# Mutating a minibinder against 16S rRNA aminocarboxypropyltransferase

The target is 16S rRNA aminocarboxypropyltransferase from Nitrososphaerota.

Target sequence: MSESSAIPLELAVLMYRQDDPNKCTASRLVKFKMAKEVRRVPITFLVLNPFAEKMVTPNDMKKFRGICAIDCSWKLATQVINTSKKFFNNRKLPALLAGNPTNYAKLGMLSTVEAISAALYILNYKEMAREILNKFKWGHTFMDLNSEILEDYSHALGQDEIITIEKDYFPHIFNS

Starting binder: QISESTLEEMRMFAHQYLSPEEREEFKQLEKEGAGKDEDAFMKAFVKLVDRAAERDPDALDFFLYPN

Modelled complex:
Amino acid sequence: MSESSAIPLELAVLMYRQDDPNKCTASRLVKFKMAKEVRRVPITFLVLNPFAEKMVTPNDMKKFRGICAIDCSWKLATQVINTSKKFFNNRKLPALLAGNPTNYAKLGMLSTVEAISAALYILNYKEMAREILNKFKWGHTFMDLNSEILEDYSHALGQDEIITIEKDYFPHIFNS
Amino acid sequence: QISESTLEEMRMFAHQYLSPEEREEFKQLEKEGAGKDEDAFMKAFVKLVDRAAERDPDALDFFLYPN
């Protein structure tokens, strides 16, 4: 049995009502042909959902053919994301610092491209994680801030170890 | 939890892109695993998708553009 599939991981974005598509990293990924725009979440894709109960871990390798991000207004996101948070393919990211100029160094305020890059890194598609960021002037900043914690997350044995890593890196947030 | 609508979509994929032998494999997988161990079920199903895509790359698009 070969674990080295030649078929690459696909990227998809589900976009609702963008006010400024030139500033939306999801729209730019589609423009650059690095992600496909979809009208619904493909059932074989890992869906990035900040309200999901399960985190992205290395255990998710080979369970999915792609990663789907949802990029919509925060009003629509709340309604859509809450109804899907328990679905089998929904995952949230562990704690990470935003590199984008709007939210620089804020915990958990990731742009779409940063969220996809983090998921790719944790799933051990590390070259692809870096490549999608190269389309953005500030993209290297995300890795500058997070490379050590992302490396640790990418070797975690499961969600409990991810939680331990979060507490080690951000004790003032996660420790009482 | 894998919904019945998701399973129906997988069955439609199996009918269109899997060989007769692979379709029997999927039927057995569905009976034994879909409700008991979702991770093992998804890994096995993704392997079937990958094998179909090696024969016909359009198989990957089935789930992107369902109609």
């Amino acid at each position: 049995m070969s674990e080295s599939s030649a078929i690459p991981l696909e990227l998809a974005v589900l976009m609702y009502r963008q006010d400024d598509p030139n500033k939306c990293t999801a729209s730019r990924l589609v423009k650059f042909k690095m992600a496909k725009e979809v009208r619904r979440v493909p059932i074989t894709f890992l869906v990035l959902n900040p309200f999901a109960e399960k985190m992205v871990t290395p255990n998710d390798m080979k369970k999915f053919r792609g990663i789907c991000a949802i990029d919509c207004s925060w009003k629509l996101a709340t309604q859509v994301i809450n109804t899907s948070k328990k679905f089998f393919n929904n995952r949230k990211l562990p704690a990470l610092l935003a590199g984008n100029p709007t939210n620089y160094a804020k915990l958990g305020m990731l742009s779409t491209v940063e969220a996809i890059s983090a998921a790719l890194y944790i799933l051990n598609y590390k070259e692809m994680a870096r490549e999608i960021l190269n389309k953005f002037k500030w993209g290297h900043t995300f890795m500058d801030l997070n490379s050590e914690i992302l490396e640790d997350y990418s070797h975690a044995l499961g969600q409990d170890e991810i939680i331990t890593i979060e507490k080690d890196y951000f004790p003032h947030i996660f420790n009482s | 939890q894998i919904s019945e609508s998701t399973l129906e979509e997988m069955r439609m994929f199996a009918h269109q892109y899997l060989s007769p032998e692979e379709r029997e494999e999927f039927k057995q997988l569905e009976k034994e695993g879909a409700g008991k161990d979702e991770d093992a079920f998804m890994k096995a199903f993704v392997k079937l998708v990958d094998r179909a895509a090696e024969r016909d790359p359009d198989a990957l698009d089935f789930f992107l553009y369902p109609n």

Nothing here is measured in a lab: the structures and the effect of every mutation are computed predictions.

## 1. F63Y+L64V

F63Y+L64V is predicted to be very harmful, so the starting binder remains the running best. In its helix 4, F63 rests on target I43 and T44, and L64 on target K36, P42 and F45. The variant cannot be placed reliably on the target. An added hydroxyl or a shorter, branched side chain could each spoil this largely nonpolar fit.

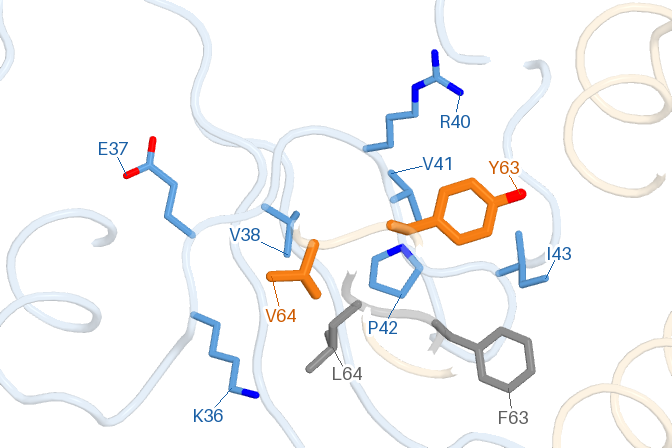
F63Y+L64V near target K36, V38, R40, P42 and I43, with old side chains gray, new ones orange and target residues blue. In every panel, a dashed line is a polar contact in that particular model; only those that persist from model to model count as bonds in the text.

## 2. L64F

Predicted affinity falls with L64F, and the leucine stays. The phenylalanine keeps the contacts with target K36, P42 and F45 and also reaches V38, so lost contacts do not explain the result. Perhaps a rigid, flat ring fits this surface less comfortably than leucine, even though it touches more of it.

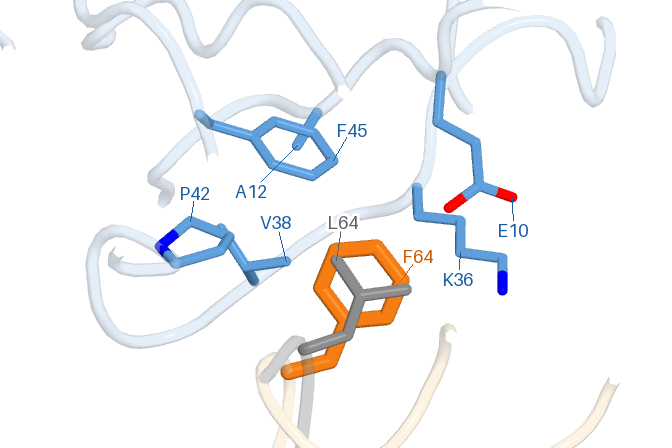
L64F among target K36, V38, P42 and F45.

## 3. F63D

With F63D, predicted affinity falls sharply, and the mutation is discarded. The ring that covers target I43 and T44 becomes a short carboxylate, and no dependable binding arrangement emerges. This single mutation suggests that the site needs hydrophobic cover: aspartate offers little surface for packing and is costly to remove from water.

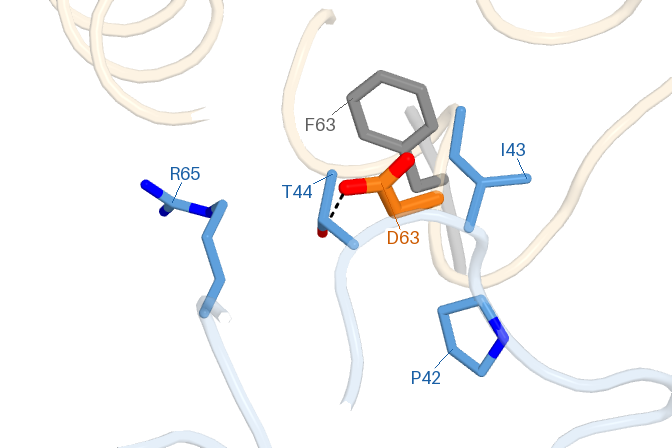
F63D beside target P42, I43, T44 and R65.

## 4. Q1D+E38A

Q1D+E38A is predicted to be strongly harmful and is dropped. Q1, at the binder's N terminus, only grazes target K86 and F88, while E38 in helix 3 just brushes that same F88. The variant's position on the target becomes uncertain. Such light contacts do not explain so large a loss, and either mutation could be responsible.

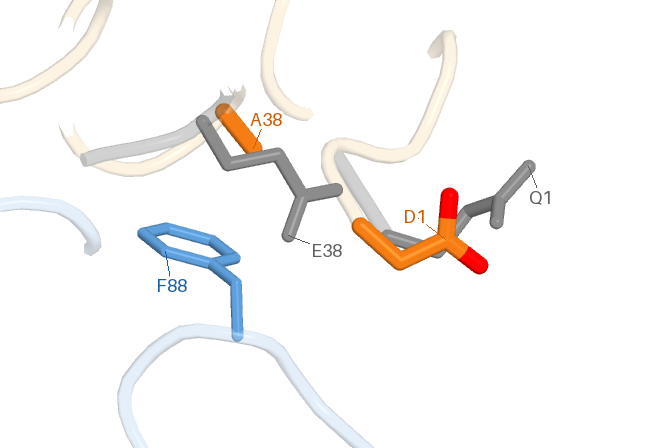
Q1D+E38A near target F88, with the variant laid onto the earlier design's pose.

## 5. T6A+N67Q

Predicted affinity rises with T6A+N67Q, which becomes the running best. In binder helix 1, T6 contacts target I43 and F88, whereas alanine keeps only I43. Binder V49 also gains a contact with target R65. The C-terminal residue makes no lasting contact as either asparagine or glutamine. A small nonpolar residue may sit more easily beside target I43, although the pairing leaves the credit unassigned.

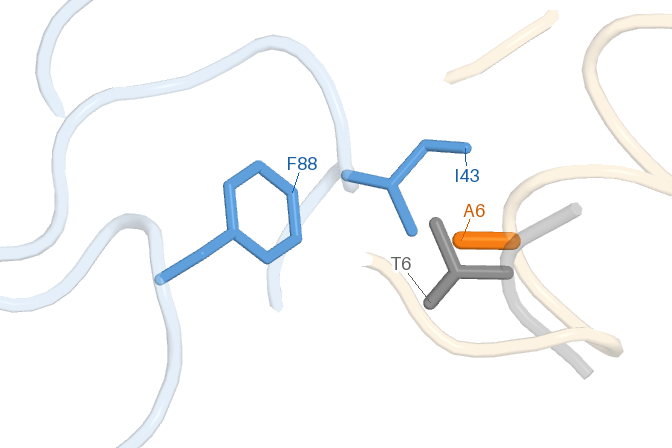
T6A next to target I43 and F88.

## 6. I2V+D39N

I2V+D39N brings a large fall in predicted affinity and is not kept. In the binder's N-terminal loop, valine still meets target F88, as isoleucine does. In helix 3, the salt bridge from D39 to target K63 becomes a hydrogen bond from a neutral amide. The lost charge is the likelier cause, though the smaller valine may contribute.

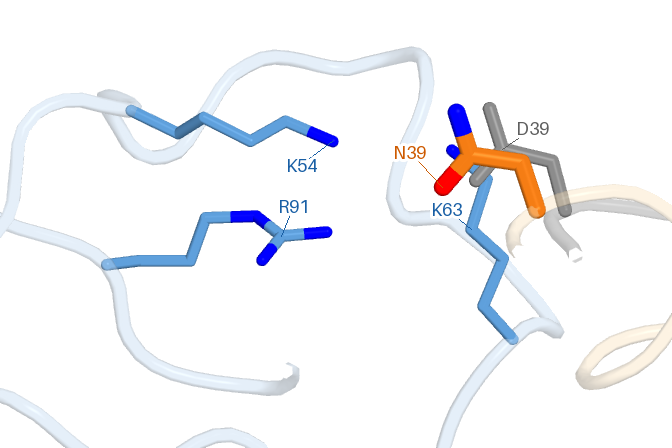
D39N with target K54, K63 and R91.

## 7. K43A

K43A is predicted to be helpful and joins the running best. The helix 3 lysine lies against target K63, and alanine preserves that contact without the positive charge. Binder D39 now adds salt bridges to target K54 and R91, although it also approaches the like-charged target D60. Two contacts are lost, binder V49 with target R65 and binder L64 with target P42. Removing a lysine probably lets the helix settle more favorably against this basic patch.

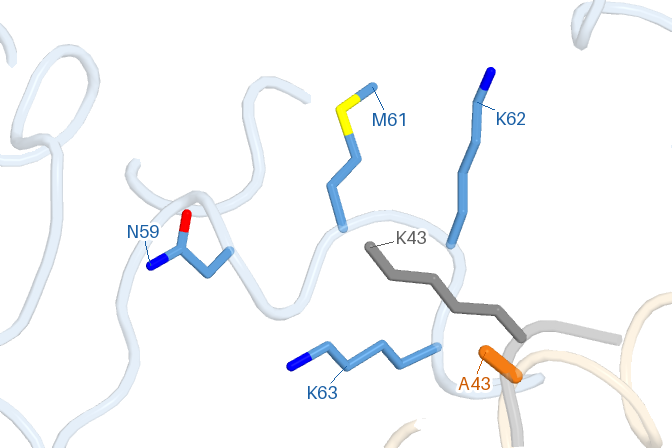
K43A beside target N59, M61, K62 and K63.

## 8. A53M+Y65E

Predicted affinity falls with A53M+Y65E, so neither mutation is carried forward. Position 53 in helix 3 trades a glancing contact with target I7 for one with R65. In the binder's tail, Y65 only skims target K36, while the new E65 and binder F62 both form backbone hydrogen bonds to target R40. Binder L64 regains target P42, but binder L60 leaves target I7. That lost hydrophobic contact may outweigh the gains.

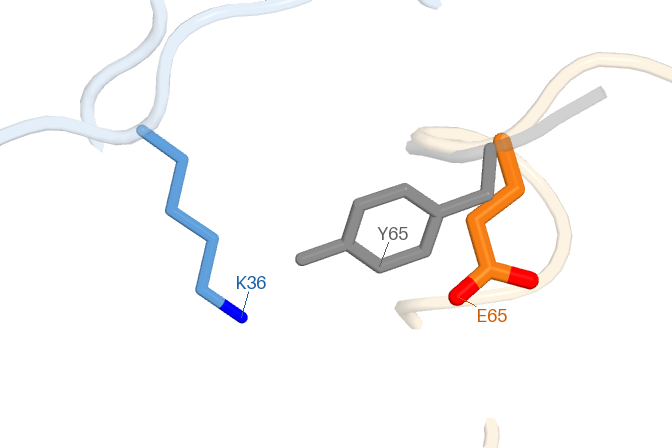
Y65E near target K36.

## 9. I2L+E9Q

I2L+E9Q is predicted to be harmful, leaving the running best unchanged. Leucine maintains the N-terminal contact with target F88. In helix 1, glutamine still lies against target I43 but loses the salt bridge that E9 makes with target R40. The missing charge pair is a plausible cause, although this variant cannot separate it from the change of shape at position 2.

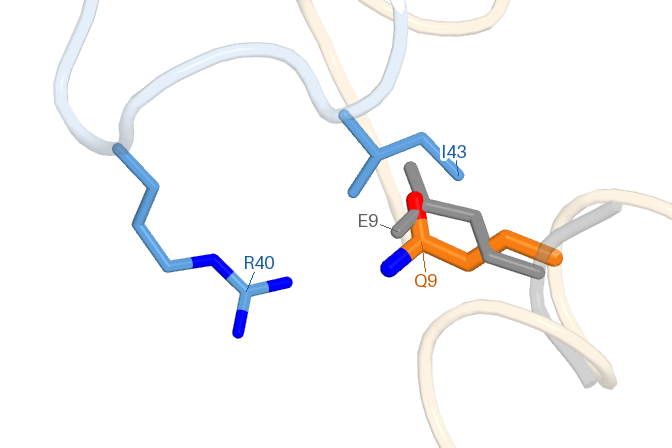
E9Q with target R40 and I43.

## 10. A43Q+F62Q

A43Q+F62Q sends predicted affinity steeply down and is rejected. In the running best, A43 touches target K63, and F62 in helix 4 has only marginal contact with target R40. The variant has no trustworthy placement. Glutamine might crowd position 43, or losing the aromatic ring might loosen the binder's own fold, but the contacts cannot decide between these.

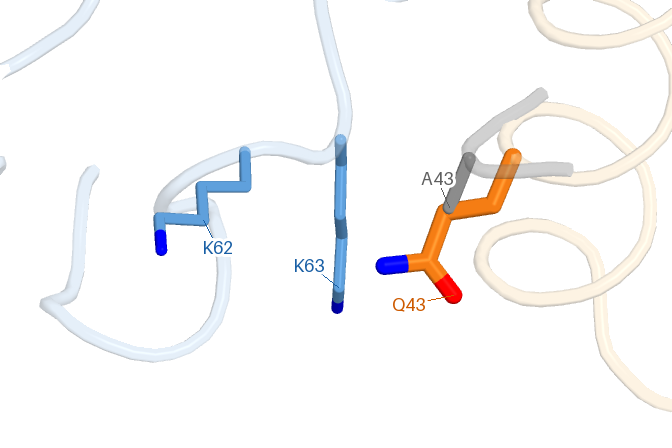
A43Q beside target K62 and K63.

## 11. E38S+L60V

E38S+L60V is predicted to be very harmful and is set aside. In the running best, E38 leans on target F88, and L60 in helix 4 spans target I7 and R65. Serine makes no stable contact, and valine retains only R65, which binder V49 also picks up. Both shorter side chains give up a hydrophobic partner, so reduced reach at either site could account for the loss.

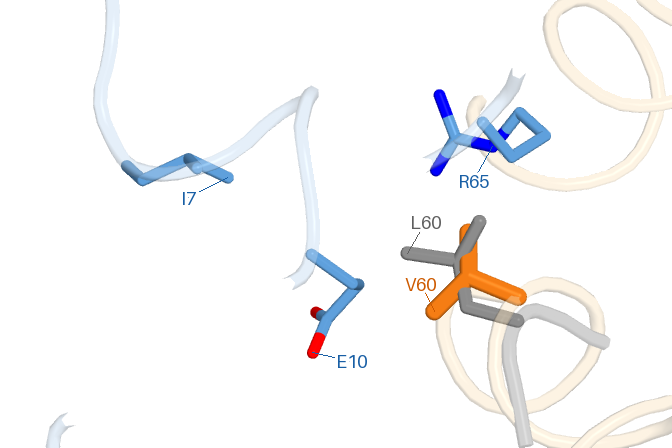
L60V near target I7, E10 and R65.

## 12. I2A+M42L

Predicted affinity falls a long way with I2A+M42L, and the running best stands. Binder I2 contacts target F88, while M42 in helix 3 fits among target T44, F64 and F88. The variant yields no reliable complex to inspect. Alanine removes nonpolar surface and leucine replaces a flexible chain with a branched one, so either could disrupt the packing around target F88.

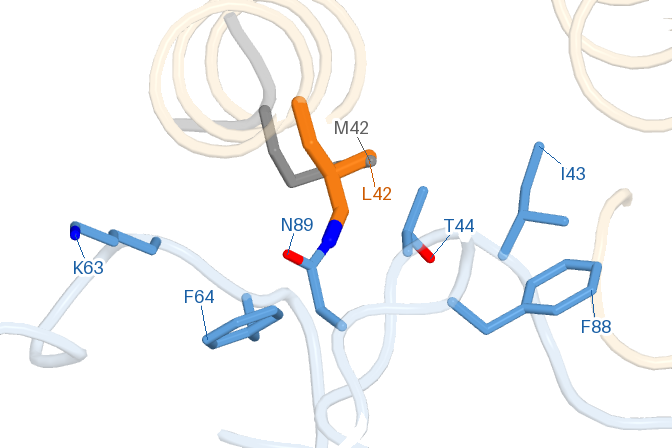
M42L among target T44, F64, F88 and N89.

## 13. M42N+V46I

The pair M42N+V46I is predicted to be severely harmful and is discarded. These residues sit a turn apart on helix 3, M42 against target T44, F64 and F88, and V46 against target K63 and F64. How the variant would dock is unresolved. A polar amide probably suits these aromatic neighbors poorly, and isoleucine's extra carbon may overfill the adjoining space.

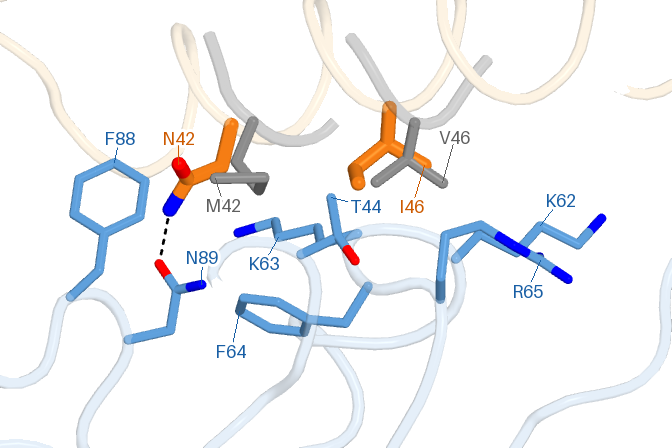
M42N+V46I with target T44, K63, F64, R65 and F88.

## 14. A6V+D61N

With A6V+D61N, predicted affinity falls heavily, and both mutations are dropped. Valine adds target F88 to alanine's contact with I43, and binder L64 recovers target P42. In helix 4, D61 forms a salt bridge with target K36 despite lying near the acidic target E10. Asparagine removes that repulsion but scarcely reaches K36. The bridge may be worth more than the repulsion costs, or valine, branched like the original threonine, may fit position 6 poorly.

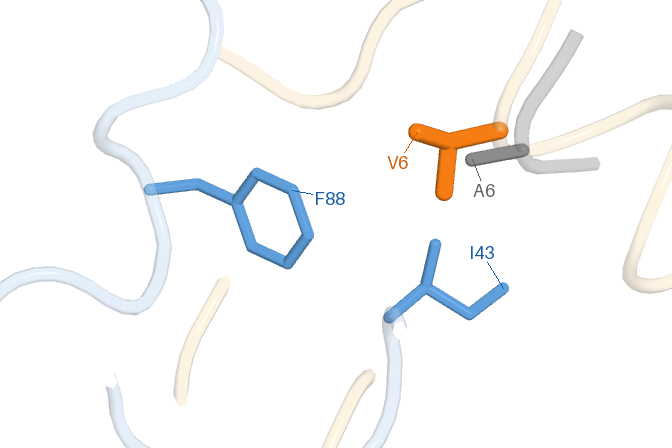
A6V beside target I43 and F88.

## 15. A6Q+E9Q

A6Q+E9Q is predicted to be highly harmful and is not retained. Both original helix 1 residues touch target I43, and E9 also pairs with target R40. The variant finds no convincing position on the target. Its loss exceeds that of I2L+E9Q, which suggests that a long polar side chain at position 6 adds a penalty of its own.

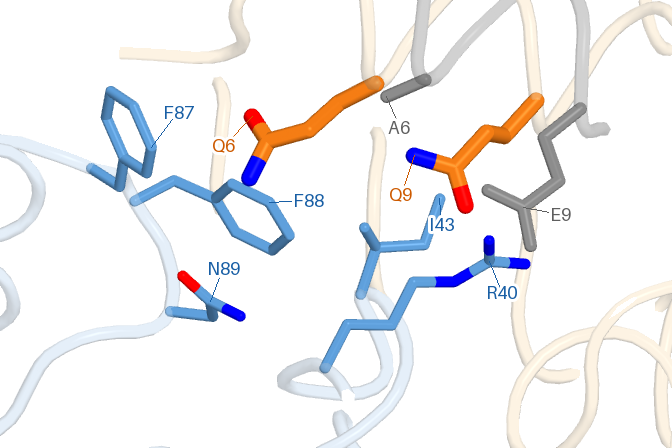
A6Q+E9Q near target R40, I43, F87 and F88.

## 16. D50Y+A53S

A large fall in predicted affinity follows D50Y+A53S, so the running best holds. In helix 3, D50 forms a salt bridge with target R65 and lies against target I7, which binder A53 only grazes. The new contacts are too uncertain to read. Replacing a paired charge with a bulky ring seems the greater disturbance, although serine could also weaken the helix.

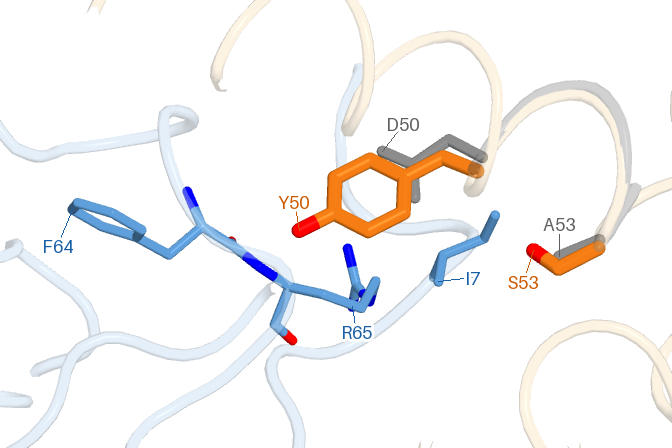
D50Y+A53S near target I7, F64 and R65, with the variant laid onto the earlier design's pose.

## 17. Q16K+E54L

Q16K+E54L is predicted to be helpful and becomes the running best. Position 16 in helix 1 has no persistent target contact before or after. In helix 3, E54 hardly meets target I7, whereas leucine packs against it. Elsewhere, binder S3 gains target F88, binder M42 exchanges target F88 for N89, and binder L64 regains target P42. Matching a hydrophobic side chain to I7 is the natural explanation, though Q16K may share the credit.

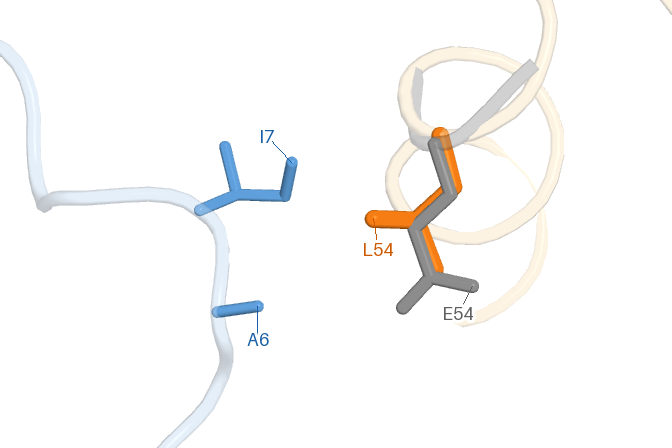
E54L beside target A6 and I7.

## 18. E9Q

E9Q alone lowers predicted affinity, so the glutamate stays. Glutamine keeps the contact with target I43 but again loses the salt bridge to target R40. Packing around target F88 also shifts, with binder E38 and M42 replacing S3 and A6, and M42 leaves target N89. Since the two side chains are nearly the same size, this isolated mutation supports a role for the negative charge.

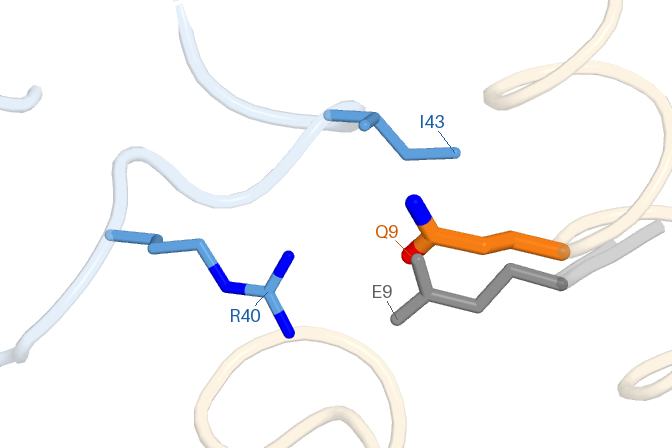
E9Q next to target R40 and I43.

## The best design and what the target wants

The best design is variant 17, carrying T6A+Q16K+K43A+E54L+N67Q. Its predicted affinity is far above that of the starting binder, and its interface is modelled with confidence.

Final binder: QISESALEEMRMFAHKYLSPEEREEFKQLEKEGAGKDEDAFMAAFVKLVDRAALRDPDALDFFLYPQ

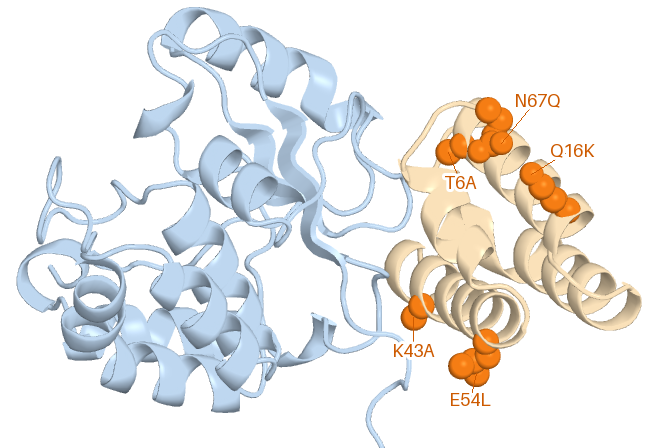
The whole final complex, with the target pale blue, the binder pale orange and the side chains that differ from the start as orange spheres.

The predictions favor acidic binder residues opposite the target's lysines and arginines. Binder E9 pairs with target R40, binder D39 with target K54, K63 and R91, binder D50 with target R65, and binder D61 with target K36. Every variant that neutralizes one of these acids loses predicted affinity, though only E9 is tested alone. At binder position 43, beside target K63, alanine is favored over lysine.

They also favor closely fitted nonpolar side chains. Binder M10, F45 and F63 cover the target's I43 and T44 patch, and binder M42 and V46 meet target T44 and F64. Binder I2 rests on target F88, and binder L64 on target K36, P42 and F45. Leucines at binder positions 54 and 60 reach target I7, and a small alanine appears to suit position 6, though the evidence for these three comes from paired mutations.

The predictions argue against aspartate at binder position 63 and phenylalanine at 64. Less directly, they disfavor polar side chains at 6 and 42 and shorter ones at 2 and 60. Extra contacts alone are a poor guide, since several variants gain them and still lose predicted affinity.